Side-chain requirements for a nanobody against a bacterial acetyltransferase

A surface that mixes exposed rings with charges of both signs poses a chemical problem: a binder must cover the nonpolar groups without leaving their polar neighbours stripped of water and unpaired. The site considered here, formed by strands and loops of the [ribosomal protein bS18]-alanine N-acetyltransferase from Desulfobulbus sp., is such a surface.

Target sequence: MIVRQAQAGDLLAMLAVEREGMSPPWSAGQLESELCHPASRVFIAELDGSCAGYIAFRVSFPEAEMLRLVVSPVQRHKGVGGNLMRSGLHTLADSGLTVCFLEVRQSNEVARALYRRFGFIRIGKRPGYYRDPREEAVVMQCDM

Starting nanobody (VHH, 112 residues): EVQLVESGGGLVQAGGSLRLSCVASGITISGRNLAWYRQPPGNERDWVATIFRDDTFYADSVKGRFTVSRDNAKNTLYLQMNSLEPEDTATYYCWDLRKDIWGQGTLVTVSS

Predicted structure:
């Protein structure tokens, strides 16, 4: 498995994974905008030359916000999410960032468990943050 | 509605100084992660400086010459630019991490 920085040429592969793995998916325009955003750091995981998932951060020294972690459903249980987290956070820490924040659905216990493995702890909540269904976000923080 | 409005740009000779302002509305800037970026003509936006809580951080190219600060009473972020060089010529933007909101920019031109 290779984790590397995403490039503009990865857009279609990332969009395919997004549409398979997320509800609601980001649009092509949203994903393209993120790839071009000067504060964004996007990493892609490759298995056998194919996109298996991606992770997107937005950074502003000394902090990062983890915006999205997407794993192709057919590549689940192969450590893709964990490798994206490890490589992404390590790269950000090497660049001098010291703290990362994220929001996650209160009900998403699988994702929250993964984030705790990487040292994220709950620091707050945002009522009514998510739609379809309406749901509270848990805010988590990791020191890097 | 959240807005960031930059001002204070202009034409200045090399070695001169300028102070940029970014007035925020719809958010309270106290403690927030706010950054200055700049976009040289024909180039992409580059990070310049960040203020977060009481700490400040700078790109290597501007360290010792630029100072970021905020005035919470005026809800305003500042960038003091000293010892300006022609390479500092750019449109300068302020940016709020949490909302991903940019200002419209203010042009700084440094003549040799």
């Amino acid at each position: 498995m290779i984790v590397r920085q995403a490039q503009a040429g990865d857009l279609l592969a990332m969009l395919a994974v997004e549409r398979e793995g997320m509800s609601p998916p980001w649009s092509a325009g949203q994903l393209e905008s993120e790839l071009c955003h000067p504060a964004s750091r996007v990493f892609i995981a490759e298995l056998d030359g194919s996109c298996a998932g991606y992770i997107a951060f937005r950074v502003s020294f000394p902090e990062a916000e983890m915006l999205r972690l997407v794993v192709s459903p057919v590549q689940r249980h192969k450590g893709v999410g964990g490798n994206l987290m490890r490589s992404g956070l390590h790269t950000l820490a090497d660049s001098g960032l010291t703290v990362c924040f994220l929001e996650v659905r209160q009900s998403n216990e699988v994702a929250r468990a993964l984030y705790r493995r990487f040292g994220f702890i709950r620091i707050g909540k945002r009522p009514g943050y998510y739609r379809d269904p309406r749901e509270e976000a848990v805010v988590m923080q990791c020191d890097m | 509605e959240v807005q960031l409005v930059e001002s204070g740009g202009g034409l200045v000779q090399a070695g001169g100084s300028l102070r940029l302002s970014c007035v925020a509305s719809g958010i309270t800037i106290s403690g927030r992660n706010l950054a200055w970026y700049r976009q040289p003509p024909g180039n992409e936006r580059d990070w310049v400086a960040t203020i977060f809580r009481d700490d400040t951080f700078y790109a290597d190219s501007v360290k010792g010459r630029f100072t970021v600060s905020r005035d919470n009473a005026k809800n305003t972020l500042y960038l003091q630019m000293n010892s300006l060089e022609p390479e500092d010529t750019a449109t300068y933007y302020c940016w709020d991490l949490r909302k991903d909101i940019w200002g419209q920019g203010t042009l700084v031109t440094v003549s040799s």

Numbering is sequential along each chain and follows no antibody scheme. All structures, and all verdicts on binding, are computed rather than measured. Each trial applies one or two swaps to the running best, initially the starting nanobody.

(1) The swaps L97Y and D100H alter CDR3. Binder Leu97 rests against target Arg58, Ser60 and Glu63, while binder Asp100 forms a salt bridge with target Arg58 and a hydrogen bond with His37. The variant behaves in prediction as a severely compromised binder and is set aside. No reliable pose emerges. Loss of the carboxylate is a plausible cause, but the two effects cannot be separated.

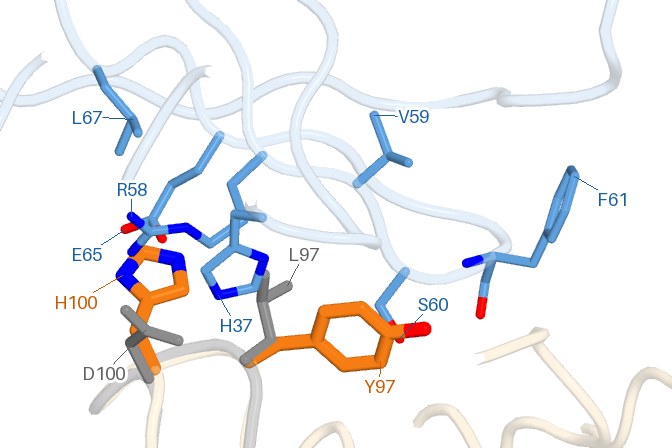
L97Y and D100H are overlaid on the earlier pose, with old side chains in gray, new ones in orange and target residues, including His37, Arg58 and Ser60, in blue. Dashes in these pictures mark polar contacts in a single prediction; the text follows the consensus of the predictions, so the two can differ.

(2) L97I changes only the leucine lying against target Arg58, Ser60 and Glu63. Computation places it far below the running best, and leucine stays. The binding geometry is uncertain. Because these residues are isomers, shape probably matters: branching next to the backbone may fit poorly against the target's strands.

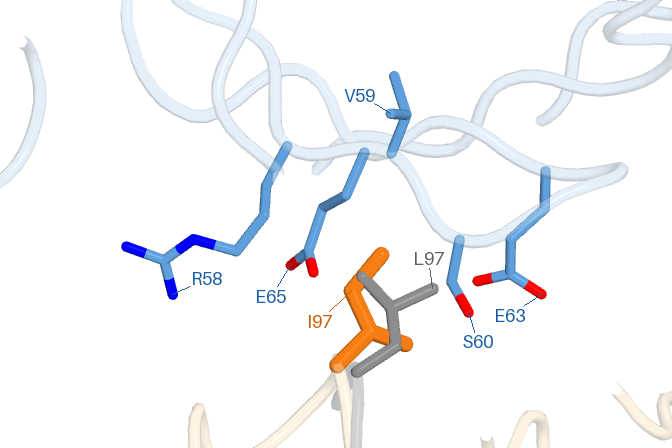
L97I is shown with target Arg58, Val59, Ser60, Glu63 and Glu65.

(3) F57Y adds a hydroxyl to a CDR2 ring that touches the target loop residues Phe61 and Pro62. With F57Y, the binder is expected to bind more tightly, and it becomes the running best. Tyr57 keeps both partners, while binder Asn33 loses its packing against target Glu63, and binder Thr50 its packing against Phe61. These contacts do not explain the gain, although tyrosine may suit a partly exposed position.

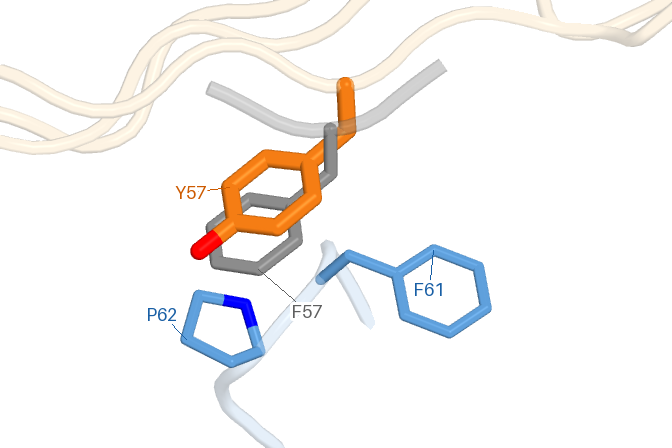
F57Y is shown beside target Phe61 and Pro62.

(4) D100N puts an amide in place of the binder carboxylate that engages target His37 and Arg58. For this variant, predicted binding deteriorates sharply, so aspartate is retained. No dependable complex is obtained. Asparagine preserves size and can still form hydrogen bonds, which suggests that the charge opposite Arg58 is what matters.

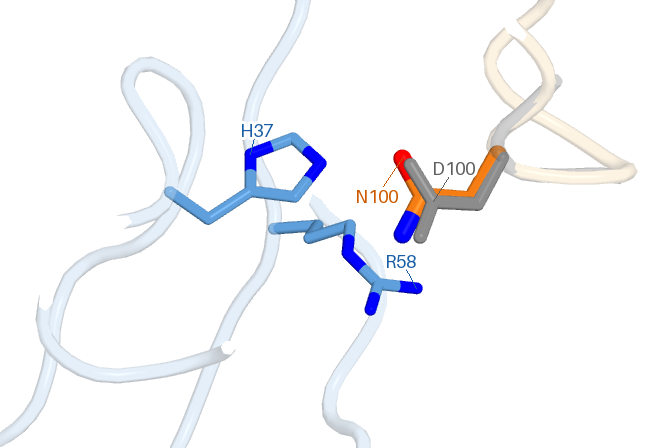
D100N is overlaid on the earlier pose beside target His37 and Arg58.

(5) W95L replaces the CDR3 tryptophan that spans target His37, Ala39, Arg58 and Ser60. With W95L, modelled binding weakens greatly, and the swap is dropped. The new contacts cannot be assigned, but leucine is probably too small to bridge loop and strand as the broad indole does.

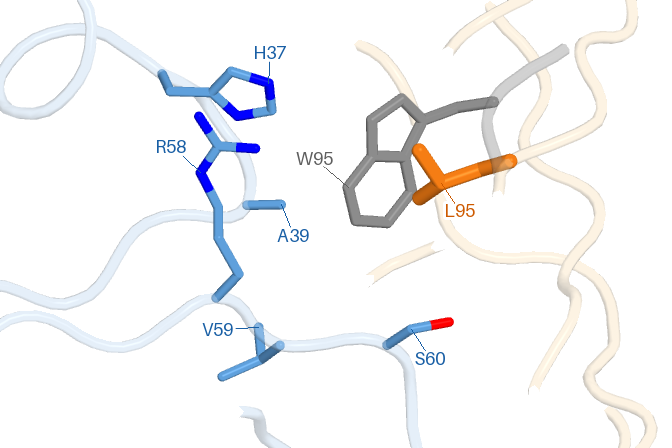
W95L is shown with target His37, Ala39, Arg58, Val59 and Ser60.

(6) F52I removes a CDR2 ring that lies against target Pro62 and Glu63. The variant is predicted to be a much poorer binder, and phenylalanine stays. Its placement is unresolved. Aromatic faces pair well with proline rings, an arrangement that a branched aliphatic group presumably cannot reproduce.

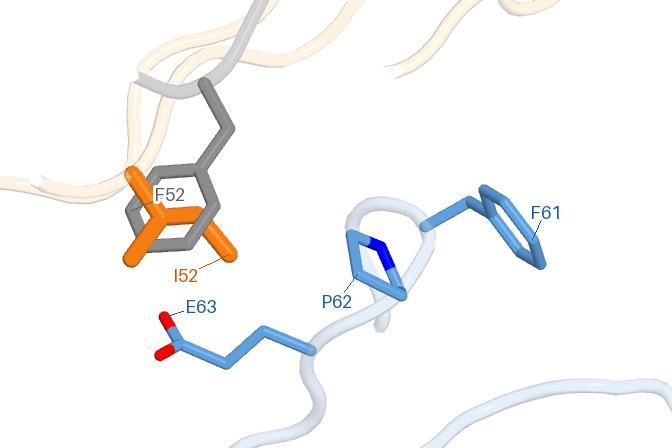
F52I is shown with target Phe61, Pro62 and Glu63.

(7) F52L and D100N together alter the binder's ring beside target Pro62 and Glu63 and its carboxylate beside His37 and Arg58. The calculation ranks the pair far below the running best, and neither is kept. No credible pose results. Since D100N alone produces a large loss, this trial says little about leucine at position 52.

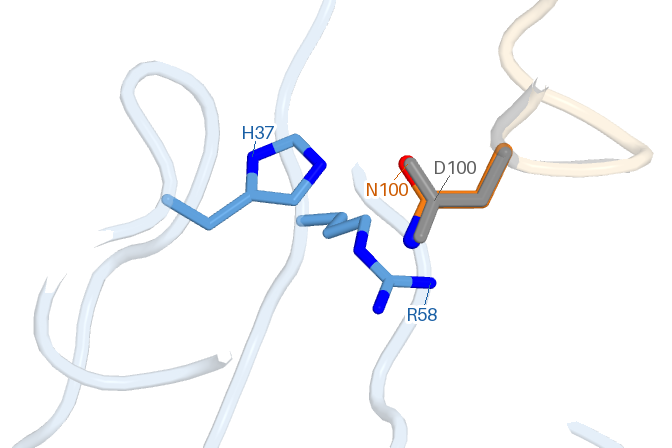
D100N is superimposed on the earlier pose near target His37 and Arg58.

(8) R98N removes a positive charge from CDR3. In the running best, Arg98 forms a salt bridge with target Glu63 and touches Phe101, but also sits near the like charge of target Arg126. The variant is expected to bind far less tightly and is discarded. Its contacts are uncertain, but losing the salt bridge and the long side chain may outweigh any relief from repulsion.

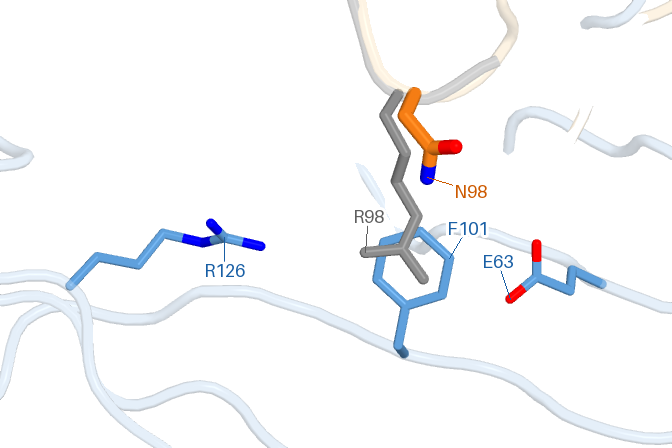
R98N is overlaid on the earlier pose with target Glu63, Phe101 and Arg126.

(9) T50V and R98W replace a CDR2 threonine that only grazes target Ser60 and Phe61, and the arginine that reaches Glu63 and Phe101. For this pair, computed binding deteriorates steeply, and the running best stands. The model gives no trustworthy arrangement. Tryptophan cannot form a salt bridge, though either swap could be responsible.

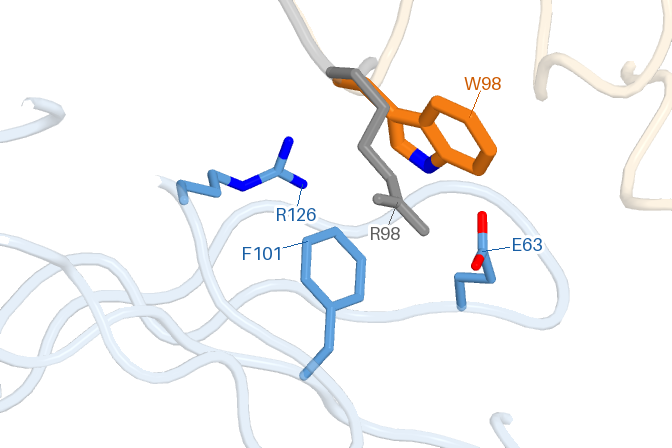
R98W is placed on the earlier pose among target Glu63, Phe101 and Arg126.

(10) N33V and R98V make two polar positions nonpolar. Asn33, in CDR1, forms hydrogen bonds with the target backbone at Ser60 and Phe61 and with the side chains of Ser60 and Glu63; binder Arg98 also pairs with Glu63. With both swaps, predicted binding weakens severely, and neither is adopted. No pose is secure. A likely reason is that valine can replace neither the hydrogen bonds nor the charge.

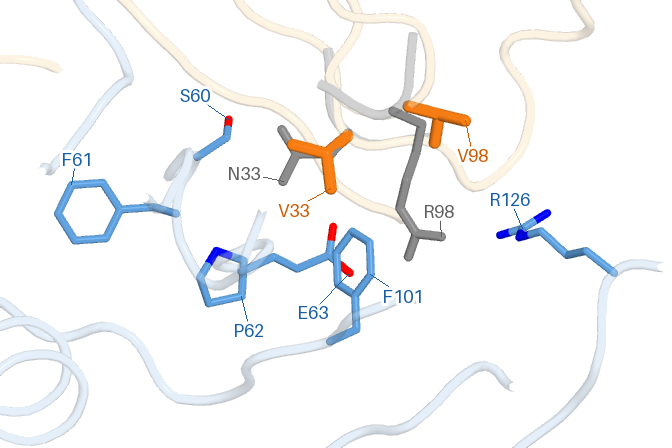
N33V and R98V are overlaid on the earlier pose near target Ser60, Phe61, Glu63 and Phe101.

(11) Y57L and R98F remove the binder's ring against target Phe61 and Pro62 and introduce one where arginine meets Glu63 and Phe101. The variant behaves in the model as a badly compromised binder and is rejected. Its orientation is undetermined. Reduced cover of the loop, the missing salt bridge or both could account for this.

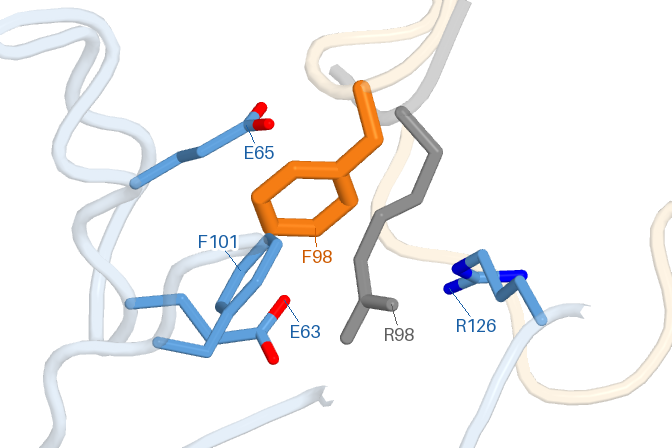
R98F is overlaid on the earlier pose with target Glu63, Glu65, Phe101 and Arg126.

(12) N33Y enlarges the binder residue that hydrogen-bonds to target Ser60, Phe61 and Glu63, while L97K replaces the leucine now touching Arg58, Ser60, Glu63 and Phe101. Prediction puts the variant far below the running best, which is unchanged. No convincing complex forms in the model. Tyrosine may crowd a close polar fit, and lysine may be repelled by target Arg58, but neither effect is isolated.

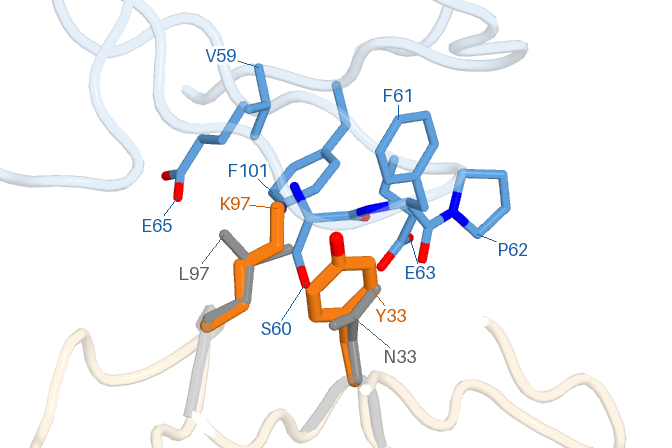
L97K and N33Y are superimposed on the earlier pose near target Ser60, Phe61, Glu63 and Phe101.

(13) T56P and L97F alter a CDR2 threonine with no persistent target contact and the leucine against target Arg58, Ser60, Glu63 and Phe101. The binder is expected to bind far more tightly, and both swaps enter the running best. Phe97 keeps those partners and adds target Val59 and Ala64, while Pro56 makes no lasting contact. Binder Arg98 is no longer close to target Arg126, and binder Trp102 loses its contact with His37. The flat ring plausibly covers the strands more fully, and proline may stiffen CDR2, so neither swap can take sole credit.

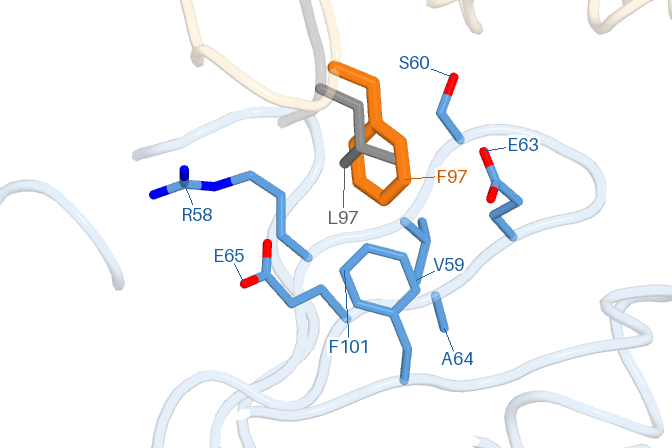
L97F is shown with target Arg58, Val59, Ser60, Glu63, Ala64 and Phe101.

(14) T50V, now alone, exchanges a hydroxyl for a methyl on the binder residue that brushes target Ser60 and Phe61. Predicted binding deteriorates greatly, and threonine stays. No reliable pose is found, and such marginal contacts do not explain the loss. The hydroxyl may support the nanobody's own local structure.

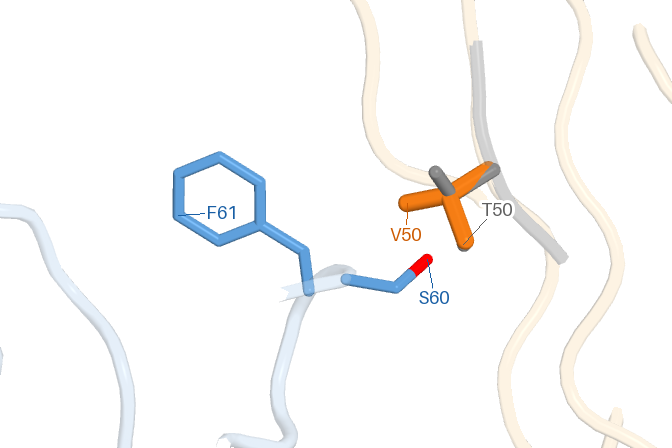
T50V is overlaid on the earlier pose beside target Ser60 and Phe61.

(15) Y57N and D100A replace the binder's ring against target Phe61 and Pro62 and its carboxylate paired with His37 and Arg58. With these swaps, modelled binding weakens drastically, and both are dropped. The contacts are unresolved. The result agrees with the earlier losses on removing this charge, although the missing ring may contribute.

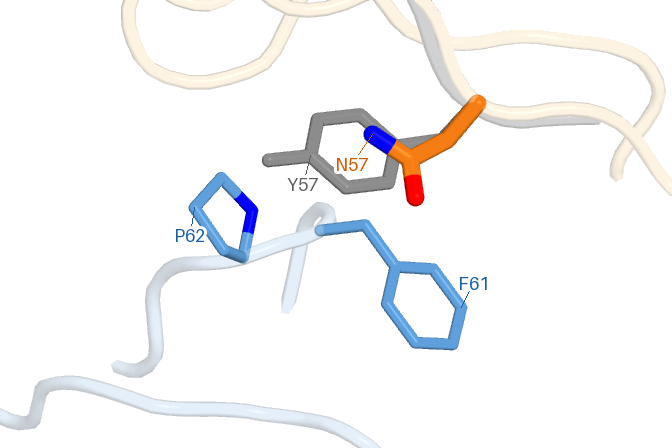
Y57N is placed on the earlier pose beside target Phe61 and Pro62.

The best design overall comes from trial 13 and carries T56P, F57Y and L97F. It is predicted to bind far better than the starting nanobody, and its interface is modelled with confidence.

Final sequence: EVQLVESGGGLVQAGGSLRLSCVASGITISGRNLAWYRQPPGNERDWVATIFRDDPYYADSVKGRFTVSRDNAKNTLYLQMNSLEPEDTATYYCWDFRKDIWGQGTLVTVSS

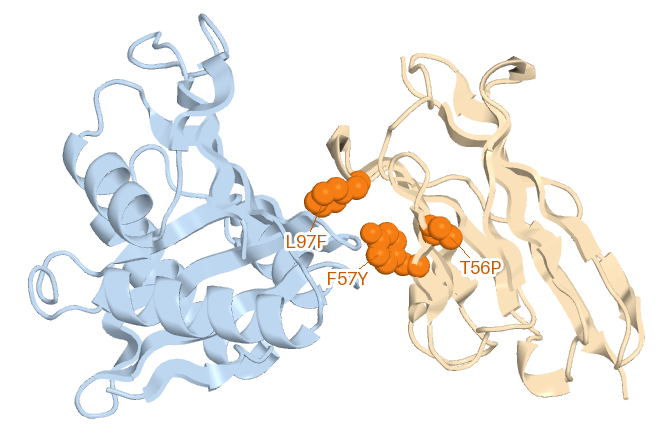
The final complex is shown with the target in pale blue, the binder in pale orange and side chains that differ from the start as orange spheres.

For this target, the predictions favor broad aromatic cover around a few precise polar contacts. In CDR3, they favor tryptophan at 95, spanning target His37 and Ser60, and phenylalanine at 97 across the strands, the latter tested only alongside binder Pro56. In CDR2, phenylalanine at 52 and tyrosine at 57 suit the target loop around Pro62. The framework, untested here, adds Trp47 against target Phe61, and Tyr37, Arg45 and Trp102 against target Pro38. The polar anchors are binder Asp100, whose negative charge meets target Arg58, and binder Asn33, whose small amide bonds to the target backbone, although it is never swapped alone.

The predictions disfavor neutralizing binder position 100, replacing the rings at 52 or 95 with smaller aliphatic groups, and placing isoleucine at 97. They also favor keeping Thr50 and Arg98, even though neither figures among the final design's main contacts, so a residue with little visible contact should not be assumed free to change.